Fitting a nanobody to an acetyltransferase

The surface this nanobody covers is a helix and its neighbouring strands and loops on an acetyltransferase from unclassified Thermoplasmatales. Every structure and binding effect described here is computed, not measured.

Target sequence: MAISIGKKCFIASSATLIGDVMIGDNVAIMDNAVLRGDQNRIIIGDNSNIQDNVTVHTDDDYPTTIGRHVSVGHNAIVHGSIVEDYVIVGMGAITLNGSRIGSGSVIAAGSVVTQNFSVPEKSLVAGIPGAVKRSNDSSLLEYAKLNALAYFNLREGYLQGKYEIIRGSEIEKH

Starting nanobody: QVQLVESGGGLVQPGRSLRLSCAASGYAVSAYASAWYRQAPGKQRELVASIEPGNLTGYADSVKGRFTISRDNGKNTVYLQMNSLKPEDTAVYYCNVNYGEYWGQGTQVTVSS

Predicted complex (target, then binder):
């Protein structure tokens, strides 16, 4: 299956995309992220960001869908999950097969959303195993909007060559 | 036990500055997202500024360019520097951590001539 990438995306040279991966417009995929669509499809919606060292994978019966304006924090794992629009997946968090993260929700850093768990919209999930700590909180949606906008702007800077990038292997060959 | 204690509020004239502090105990501010919210009389609580563990910051349009969120990991404290204060900034300011899992009690900021 071919990889499809929308317009105005920034994809770090160290990121790896494998198999059936569809990426919308204005997406940022940061260093060492792996999007592995070798068992089922991965979809990433417009204006979303996949931060450093994130793993996105699937399972035979579990495609991964990440919506629009989603921020997937450093070292997170999104595995066979449906992540709706305007969600923050906190750094180091894990979402497992069959889980569904309702729009405007936040998965707190380091939390684990267990298999088949359904998170209502505008909810805060924390812990291992993750539990809903608060729901129907519109301020979480505003938090997600601010975070997505910050990464949208960072993406713009990368596309314009704002940041110098040097690889360790290049330094060693002086 | 997680505690957040705000300080630094007060009555100031328009155009002046204030610095709010949110001293945290029971967790490390370096490991979790922190934010400042405010609530004016008769209005809903609104997000003012946020800071992620990697120091990525976000600001509401109404305060962008005037307010700066920061933290000092050594003192386990999050700050809000508020410059060029306007009467519209009058509110109770709250800090929180981990996307609102824990909240402080709030500190009053009043901007009036």
């Amino acid at each position: 299956m071919a990889i499809s990438i929308g317009k105005k995306c920034f994809i770090a040279s160290s990121a790896t995309l494998i198999g059936d991966v569809m990426i919308g417009d204005n997406v940022a995929i940061m260093d060492n992220a792996v999007l592995r669509g070798d068992q089922n499809r991965i979809i990433i919606g417009d204006n979303s960001n996949i931060q450093d060292n994130v793993t996105v994978h699937t399972d035979d019966d579990y495609p991964t869908t990440i919506g629009r304006h989603v921020s997937v924090g450093h070292n997170a794992i999104v595995h066979g999950s449906i992540v709706e629009d305007y969600v923050i997946v906190g750094m180091g968090a894990i979402t497992l097969n069959g889980s569904r993260i309702g729009s405007g929700s936040v998965i707190a850093a380091g939390s684990v959303v267990t298999q088949n768990f359904s998170v209502p919209e505008k909810s805060l999930v924390a812990g291992i195993p993750g539990a809903v700590k608060r729901s129907n909180d519109s301020s979480l949606l505003e938090y997600a909007k601010l975070n997505a906008l910050a990464y949208f702007n960072l993406r713009e800077g990368y596309l314009q060559g704002k940041y110098e990038i040097i690889r360790g292997s290049e330094i060693e060959k002086h | 036990q997680v505690q957040l204690v705000e300080s630094g509020g007060g009555l100031v004239q328009p155009g002046r500055s204030l610095r709010l502090s949110c001293a945290a105990s029971g967790y490390a501010v370096s490991a979790y997202a922190s934010a400042w919210y405010r609530q004016a009389p008769g209005k809903q609580r609104e997000l003012v500024a946020s800071i992620e563990p990697g120091n990525l910051t976000g600001y509401a349009d109404s305060v962008k360019g005037r307010f700066t969120i920061s933290r000092d990991n050594g003192k386990n404290t999050v700050y809000l520097q508020m410059n060029s204060l306007k009467p519209e900034d009058t509110a109770v300011y709250y800090c929180n951590v981990n996307y609102g899992e824990y909240w402080g009690q709030g500190t009053q900021v009043t901007v009036s001539s």

Each step changes the parent, meaning the best design so far. Residues are numbered sequentially along each chain, not by an antibody scheme.

Q: The starting nanobody has no reliable placement on the target, so its contacts are unknown. What does proline in place of Ser50, in CDR2, do?

A: Predicted affinity increases, and Pro50 is kept. It rests against Tyr143 and Leu146 of the target helix, whose side chains probably suit its nonpolar ring better than a hydroxyl.

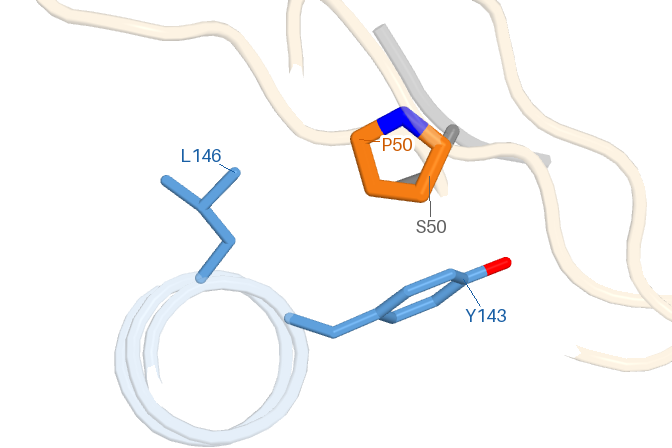
Proline (orange) in place of Ser50 (gray), with target Tyr143 and Leu146 (blue). Throughout, dashed lines are the polar contacts of just the one model drawn; the text counts only contacts that most of the models share.

Q: Asn98 in CDR3 grazes target Ala108, Ala109 and Leu124. How does glycine in place of Asn98 fare?

A: It scores below the parent and is dropped. Gly98 brushes target Leu124 and Arg134. Binder Tyr32 and Asn96 gain contacts, but Ser34, Tyr37 and Tyr99 lose theirs with target Tyr143, Ser139 and Ile88, respectively. The losses may outweigh the gains.

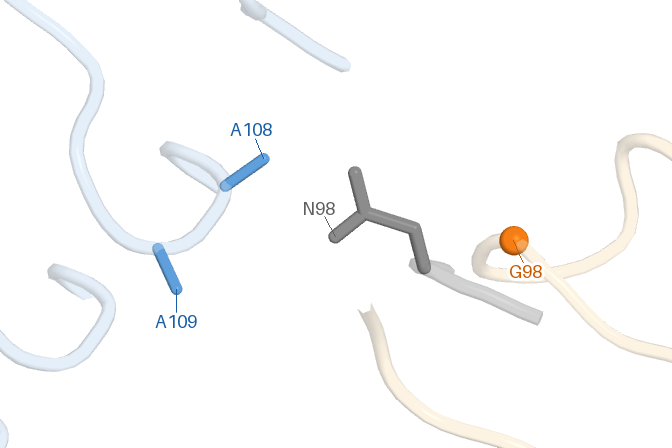
Glycine in place of Asn98, with target Ala108 and Ala109.

Q: Asn55 in CDR2 makes no lasting contact with the target. Does glycine in place of Asn55 matter?

A: The variant scores above the parent, so Gly55 stays. It has no lasting contact either, leaving the gain unexplained by the interface. Glycine may ease a turn in the loop.

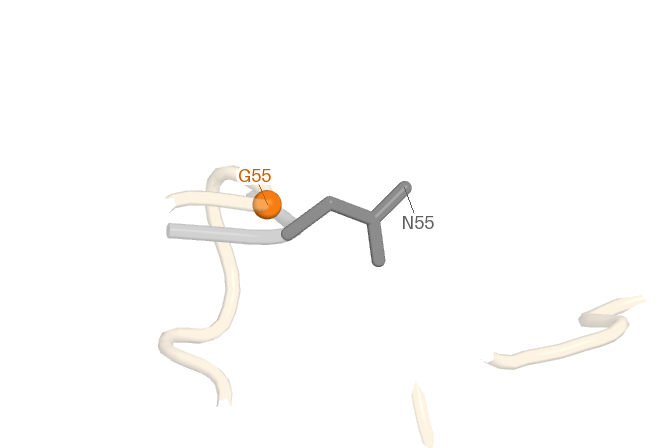
Glycine in place of Asn55, with no target residue near enough to draw.

Q: Tyr99 in CDR3 lies against target Ile88, Val106 and Tyr143 and shares a backbone hydrogen bond with Arg134. What follows from glutamate in place of Tyr99?

A: Predicted affinity decreases sharply, and tyrosine remains. Glu99 meets target Val106 and Ala108 and hydrogen-bonds to the Ala109 backbone, but the other Tyr99 contacts vanish, as do several along the helix. A carboxylate probably fits this largely hydrophobic patch poorly.

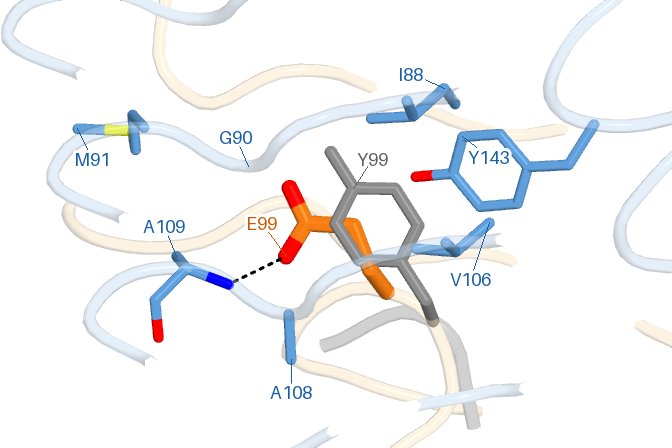
Glutamate in place of Tyr99, with target residues including Ile88, Val106, Ala108, Ala109 and Tyr143.

Q: In the parent, Ala35 in CDR1 touches target Tyr143, Glu52 in CDR2 touches Asn147, and Asn98 meets Ala108 and hydrogen-bonds to the Ala109 backbone. What happens with glycine in place of Ala35, phenylalanine in place of Glu52 and glycine in place of Asn98?

A: Together they score above the parent, and all three are carried forward. The nanobody shifts. Gly35 and Gly98 form backbone hydrogen bonds to target Tyr143 and Arg134, respectively, while Phe52 lies against Tyr143 and Asn147. Binder Ala33 and Asn96 also engage Tyr143. A closer fit around that tyrosine may explain the gain, though this step isolates no single change.

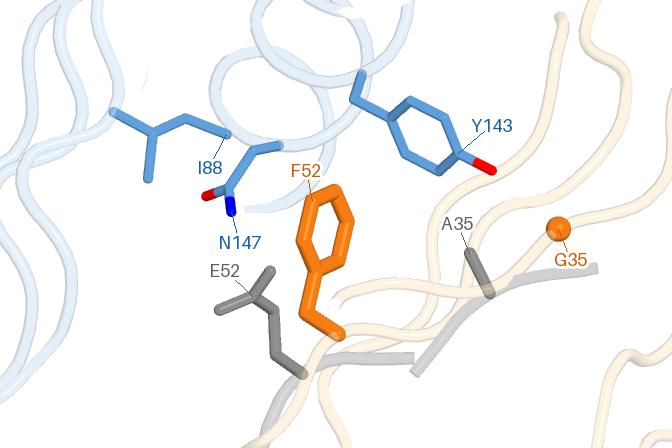
Phenylalanine in place of Glu52 and glycine in place of Ala35, with target Ile88, Tyr143 and Asn147.

Q: Tyr99 now contacts target Val106, Leu140 and Tyr143, retaining its backbone bond to Arg134. How does valine in place of Tyr99 compare?

A: It scores far below the parent and is discarded. The complex has no dependable arrangement. Hydrophobicity alone seems insufficient, perhaps because valine lacks the ring's reach.

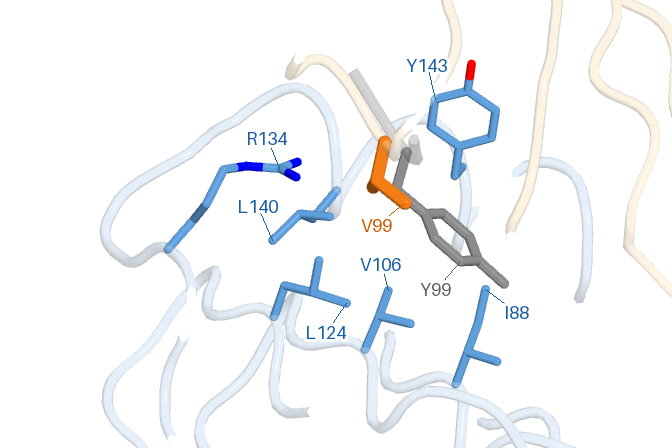
Valine in place of Tyr99, with target residues including Val106, Arg134, Leu140 and Tyr143.

Q: Leu56 in CDR2 sits against Asn147, Ala150 and Tyr151 of the target helix. What does methionine in place of Leu56 bring?

A: Predicted affinity is essentially unchanged, and the parent stands. Met56 touches Ala150 and Tyr151 but not Asn147, while binder Gly100 gains a backbone hydrogen bond to target Tyr143. One medium-sized nonpolar side chain apparently substitutes for another.

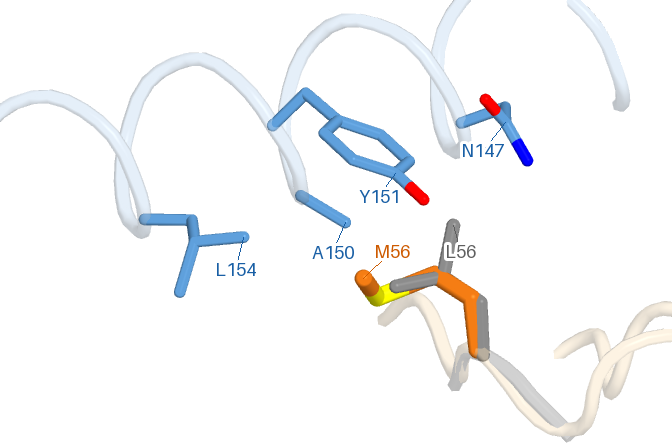
Methionine in place of Leu56, with target Asn147, Ala150, Tyr151 and Leu154.

Q: Against those same three helix residues, what about tyrosine in place of Leu56?

A: Predicted affinity decreases greatly, so leucine stays. The nanobody cannot be placed with confidence. A broad, rigid ring may not fit where leucine and methionine do.

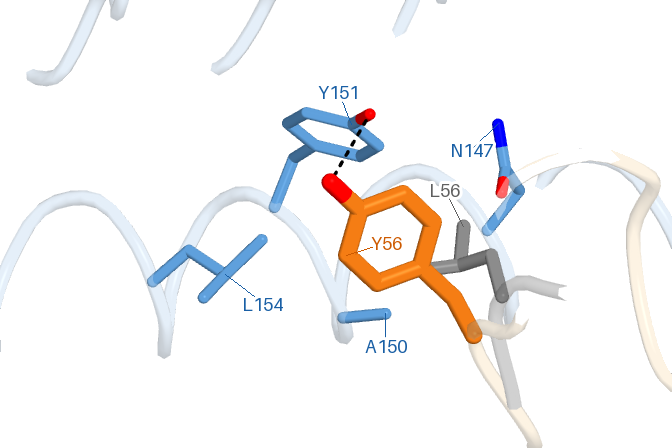
Tyrosine in place of Leu56, with target Asn147, Ala150, Tyr151 and Leu154.

Q: Ala33 in CDR1 touches target Tyr143, Phe52 touches Tyr143 and Asn147, and Gly100 in CDR3 skims Arg134, Ser139 and Tyr143. What comes of proline in place of Ala33, isoleucine in place of Phe52 and serine in place of Gly100?

A: The combination scores below the parent, and none of it is kept. The binder repositions, with Pro33 on target Tyr143, Ile52 on Leu146 and Ser100 making a backbone hydrogen bond to Arg134. Binder Tyr32, Tyr37 and Leu47 lose packing against target Ala108, Tyr143 and Leu146, respectively. That loss may be the cost, but no one change can be blamed.

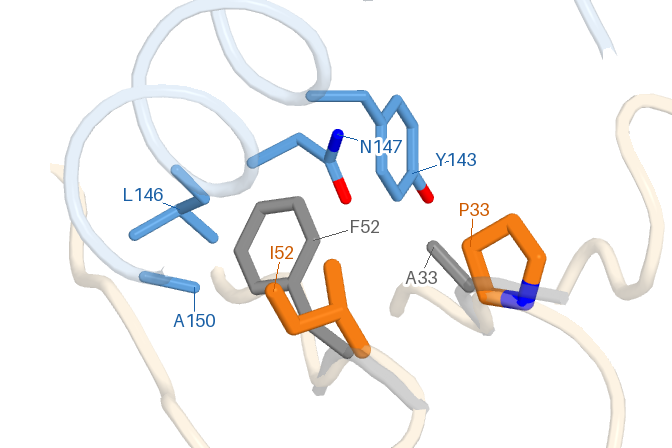
Isoleucine in place of Phe52 and proline in place of Ala33, with target Tyr143, Leu146, Asn147 and Ala150.

Q: Gly54 in CDR2 only just reaches Met91 in a target loop. What is the effect of glutamate in place of Gly54?

A: Predicted affinity increases, and Glu54 joins the parent. It leans on Met91, plausibly through its methylene groups, which could leave the charged tip in water.

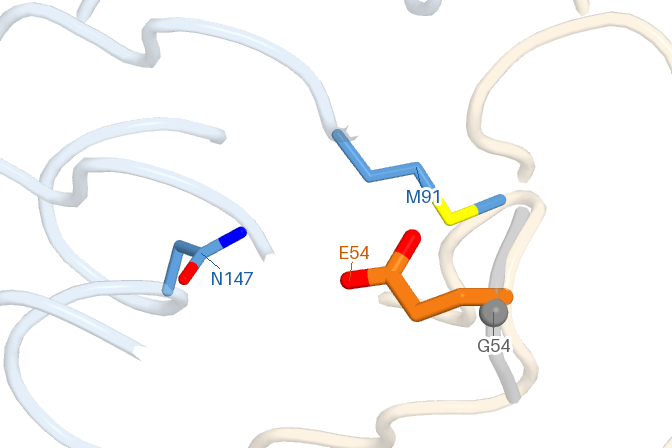
Glutamate in place of Gly54, with target Met91 and Asn147.

Q: Ala33 contacts target Tyr143, Gly58 in CDR2 grazes Leu146 and Ala150, and Tyr99 engages Val106, Arg134, Leu140 and Tyr143. How do leucine in place of Ala33, methionine in place of Gly58 and asparagine in place of Tyr99 fare together?

A: This variant scores far below the parent and is set aside. No trustworthy complex emerges. Losing the Tyr99 ring would fit earlier results, although crowding at the other positions could contribute.

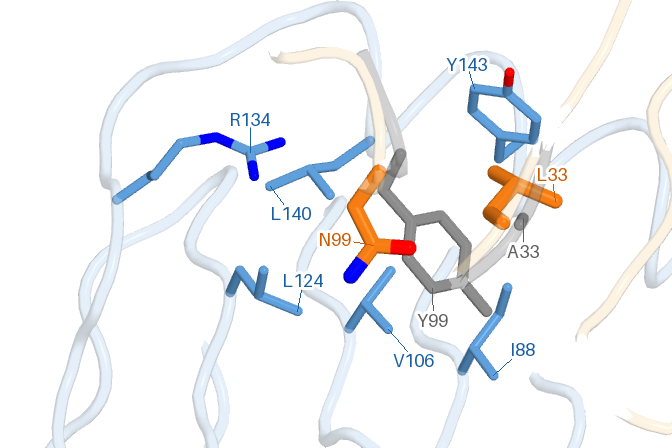
Asparagine in place of Tyr99 and leucine in place of Ala33, with target residues including Val106, Arg134, Leu140 and Tyr143.

Q: Glu54 rests on target Met91. What does isoleucine in place of Glu54 do?

A: Predicted affinity decreases steeply, and glutamate is retained. The placement is too uncertain to read contacts. Since both glycine and glutamate are accommodated, branching next to the backbone may be the difficulty.

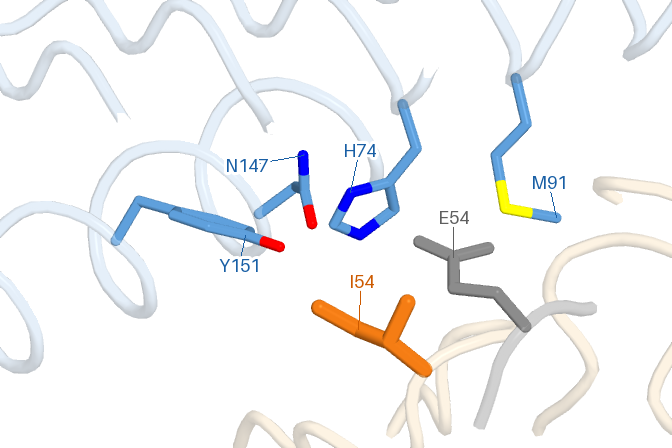
Isoleucine in place of Glu54, with target His74, Met91, Asn147 and Tyr151.

Q: Phe52 lies against target Tyr143 and Asn147. What happens with the original glutamate in place of Phe52?

A: The reversal scores far below the parent, so Phe52 stays. No binding geometry is well defined. Earlier parents tolerate glutamate, but this one appears to depend on the ring, probably for packing against Tyr143.

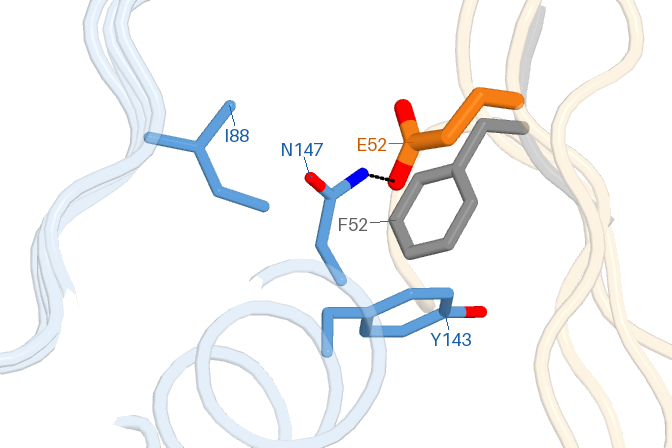
Glutamate in place of Phe52, with target Ile88, Tyr143 and Asn147.

Q: Gly35 has a backbone hydrogen bond to target Tyr143. How does leucine in place of Gly35 compare?

A: A large decrease in predicted affinity leaves glycine in place. The nanobody finds no convincing position. A spot that accepts alanine or glycine probably lacks room for leucine.

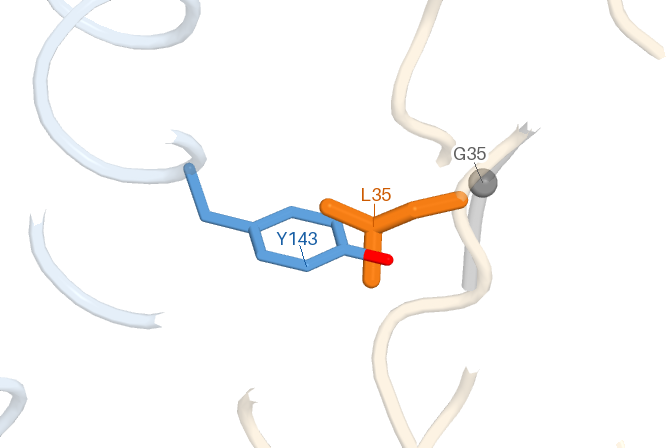
Leucine in place of Gly35, with target Tyr143.

Q: Gly100 lightly contacts target Arg134, Ser139 and Tyr143. What follows from arginine in place of Gly100?

A: It scores far below the parent and is not adopted. Its contacts cannot be assigned reliably. Added bulk, or a positive charge near target Arg134, could be responsible.

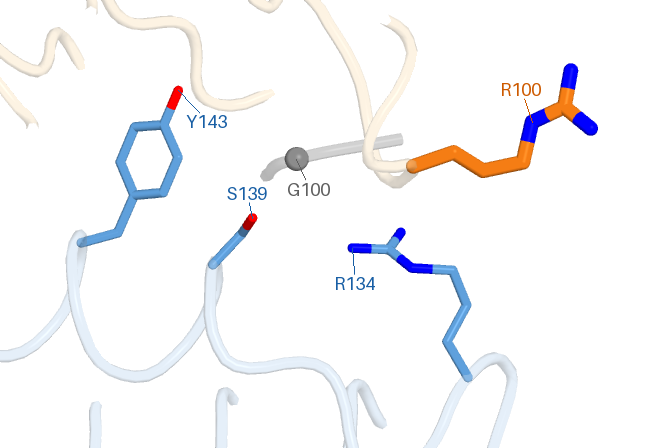
Arginine in place of Gly100, with target Arg134, Ser139 and Tyr143.

The best design carries Gly35, Pro50, Phe52, Glu54, Gly55 and Gly98. It scores far above the start, and its interface is predicted with confidence.

Final nanobody: QVQLVESGGGLVQPGRSLRLSCAASGYAVSAYASGWYRQAPGKQRELVAPIFPEGLTGYADSVKGRFTISRDNGKNTVYLQMNSLKPEDTAVYYCNVGYGEYWGQGTQVTVSS

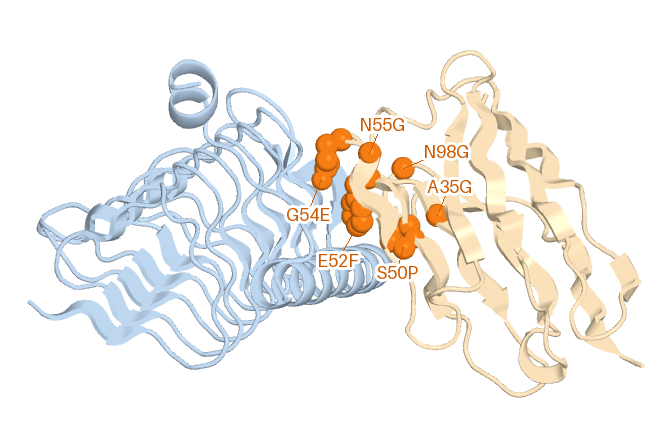
The final complex, with the target pale blue, the binder pale orange and side chains differing from the start as orange spheres.

The predictions favor a binder that surrounds target Tyr143. Binder Ala33, Tyr37, Leu47, Pro50, Phe52 and Tyr99 press against it, while Asn96 and the Gly35 backbone supply hydrogen bonds. Target Arg134 takes backbone hydrogen bonds from binder Gly98 and Tyr99 and a salt bridge from Glu101.

On the binder, they favor aromatic rings at 52 and 99, proline at 50, leucine or methionine at 56, glutamate at 54, glycine at 55 and very small residues at 35 and 100. Glycine at 98 is supported only in combination. They disfavor removing either aromatic ring, putting tyrosine at 56 or isoleucine at 54, adding bulk at 35, and placing arginine at 100 beside the target's own Arg134.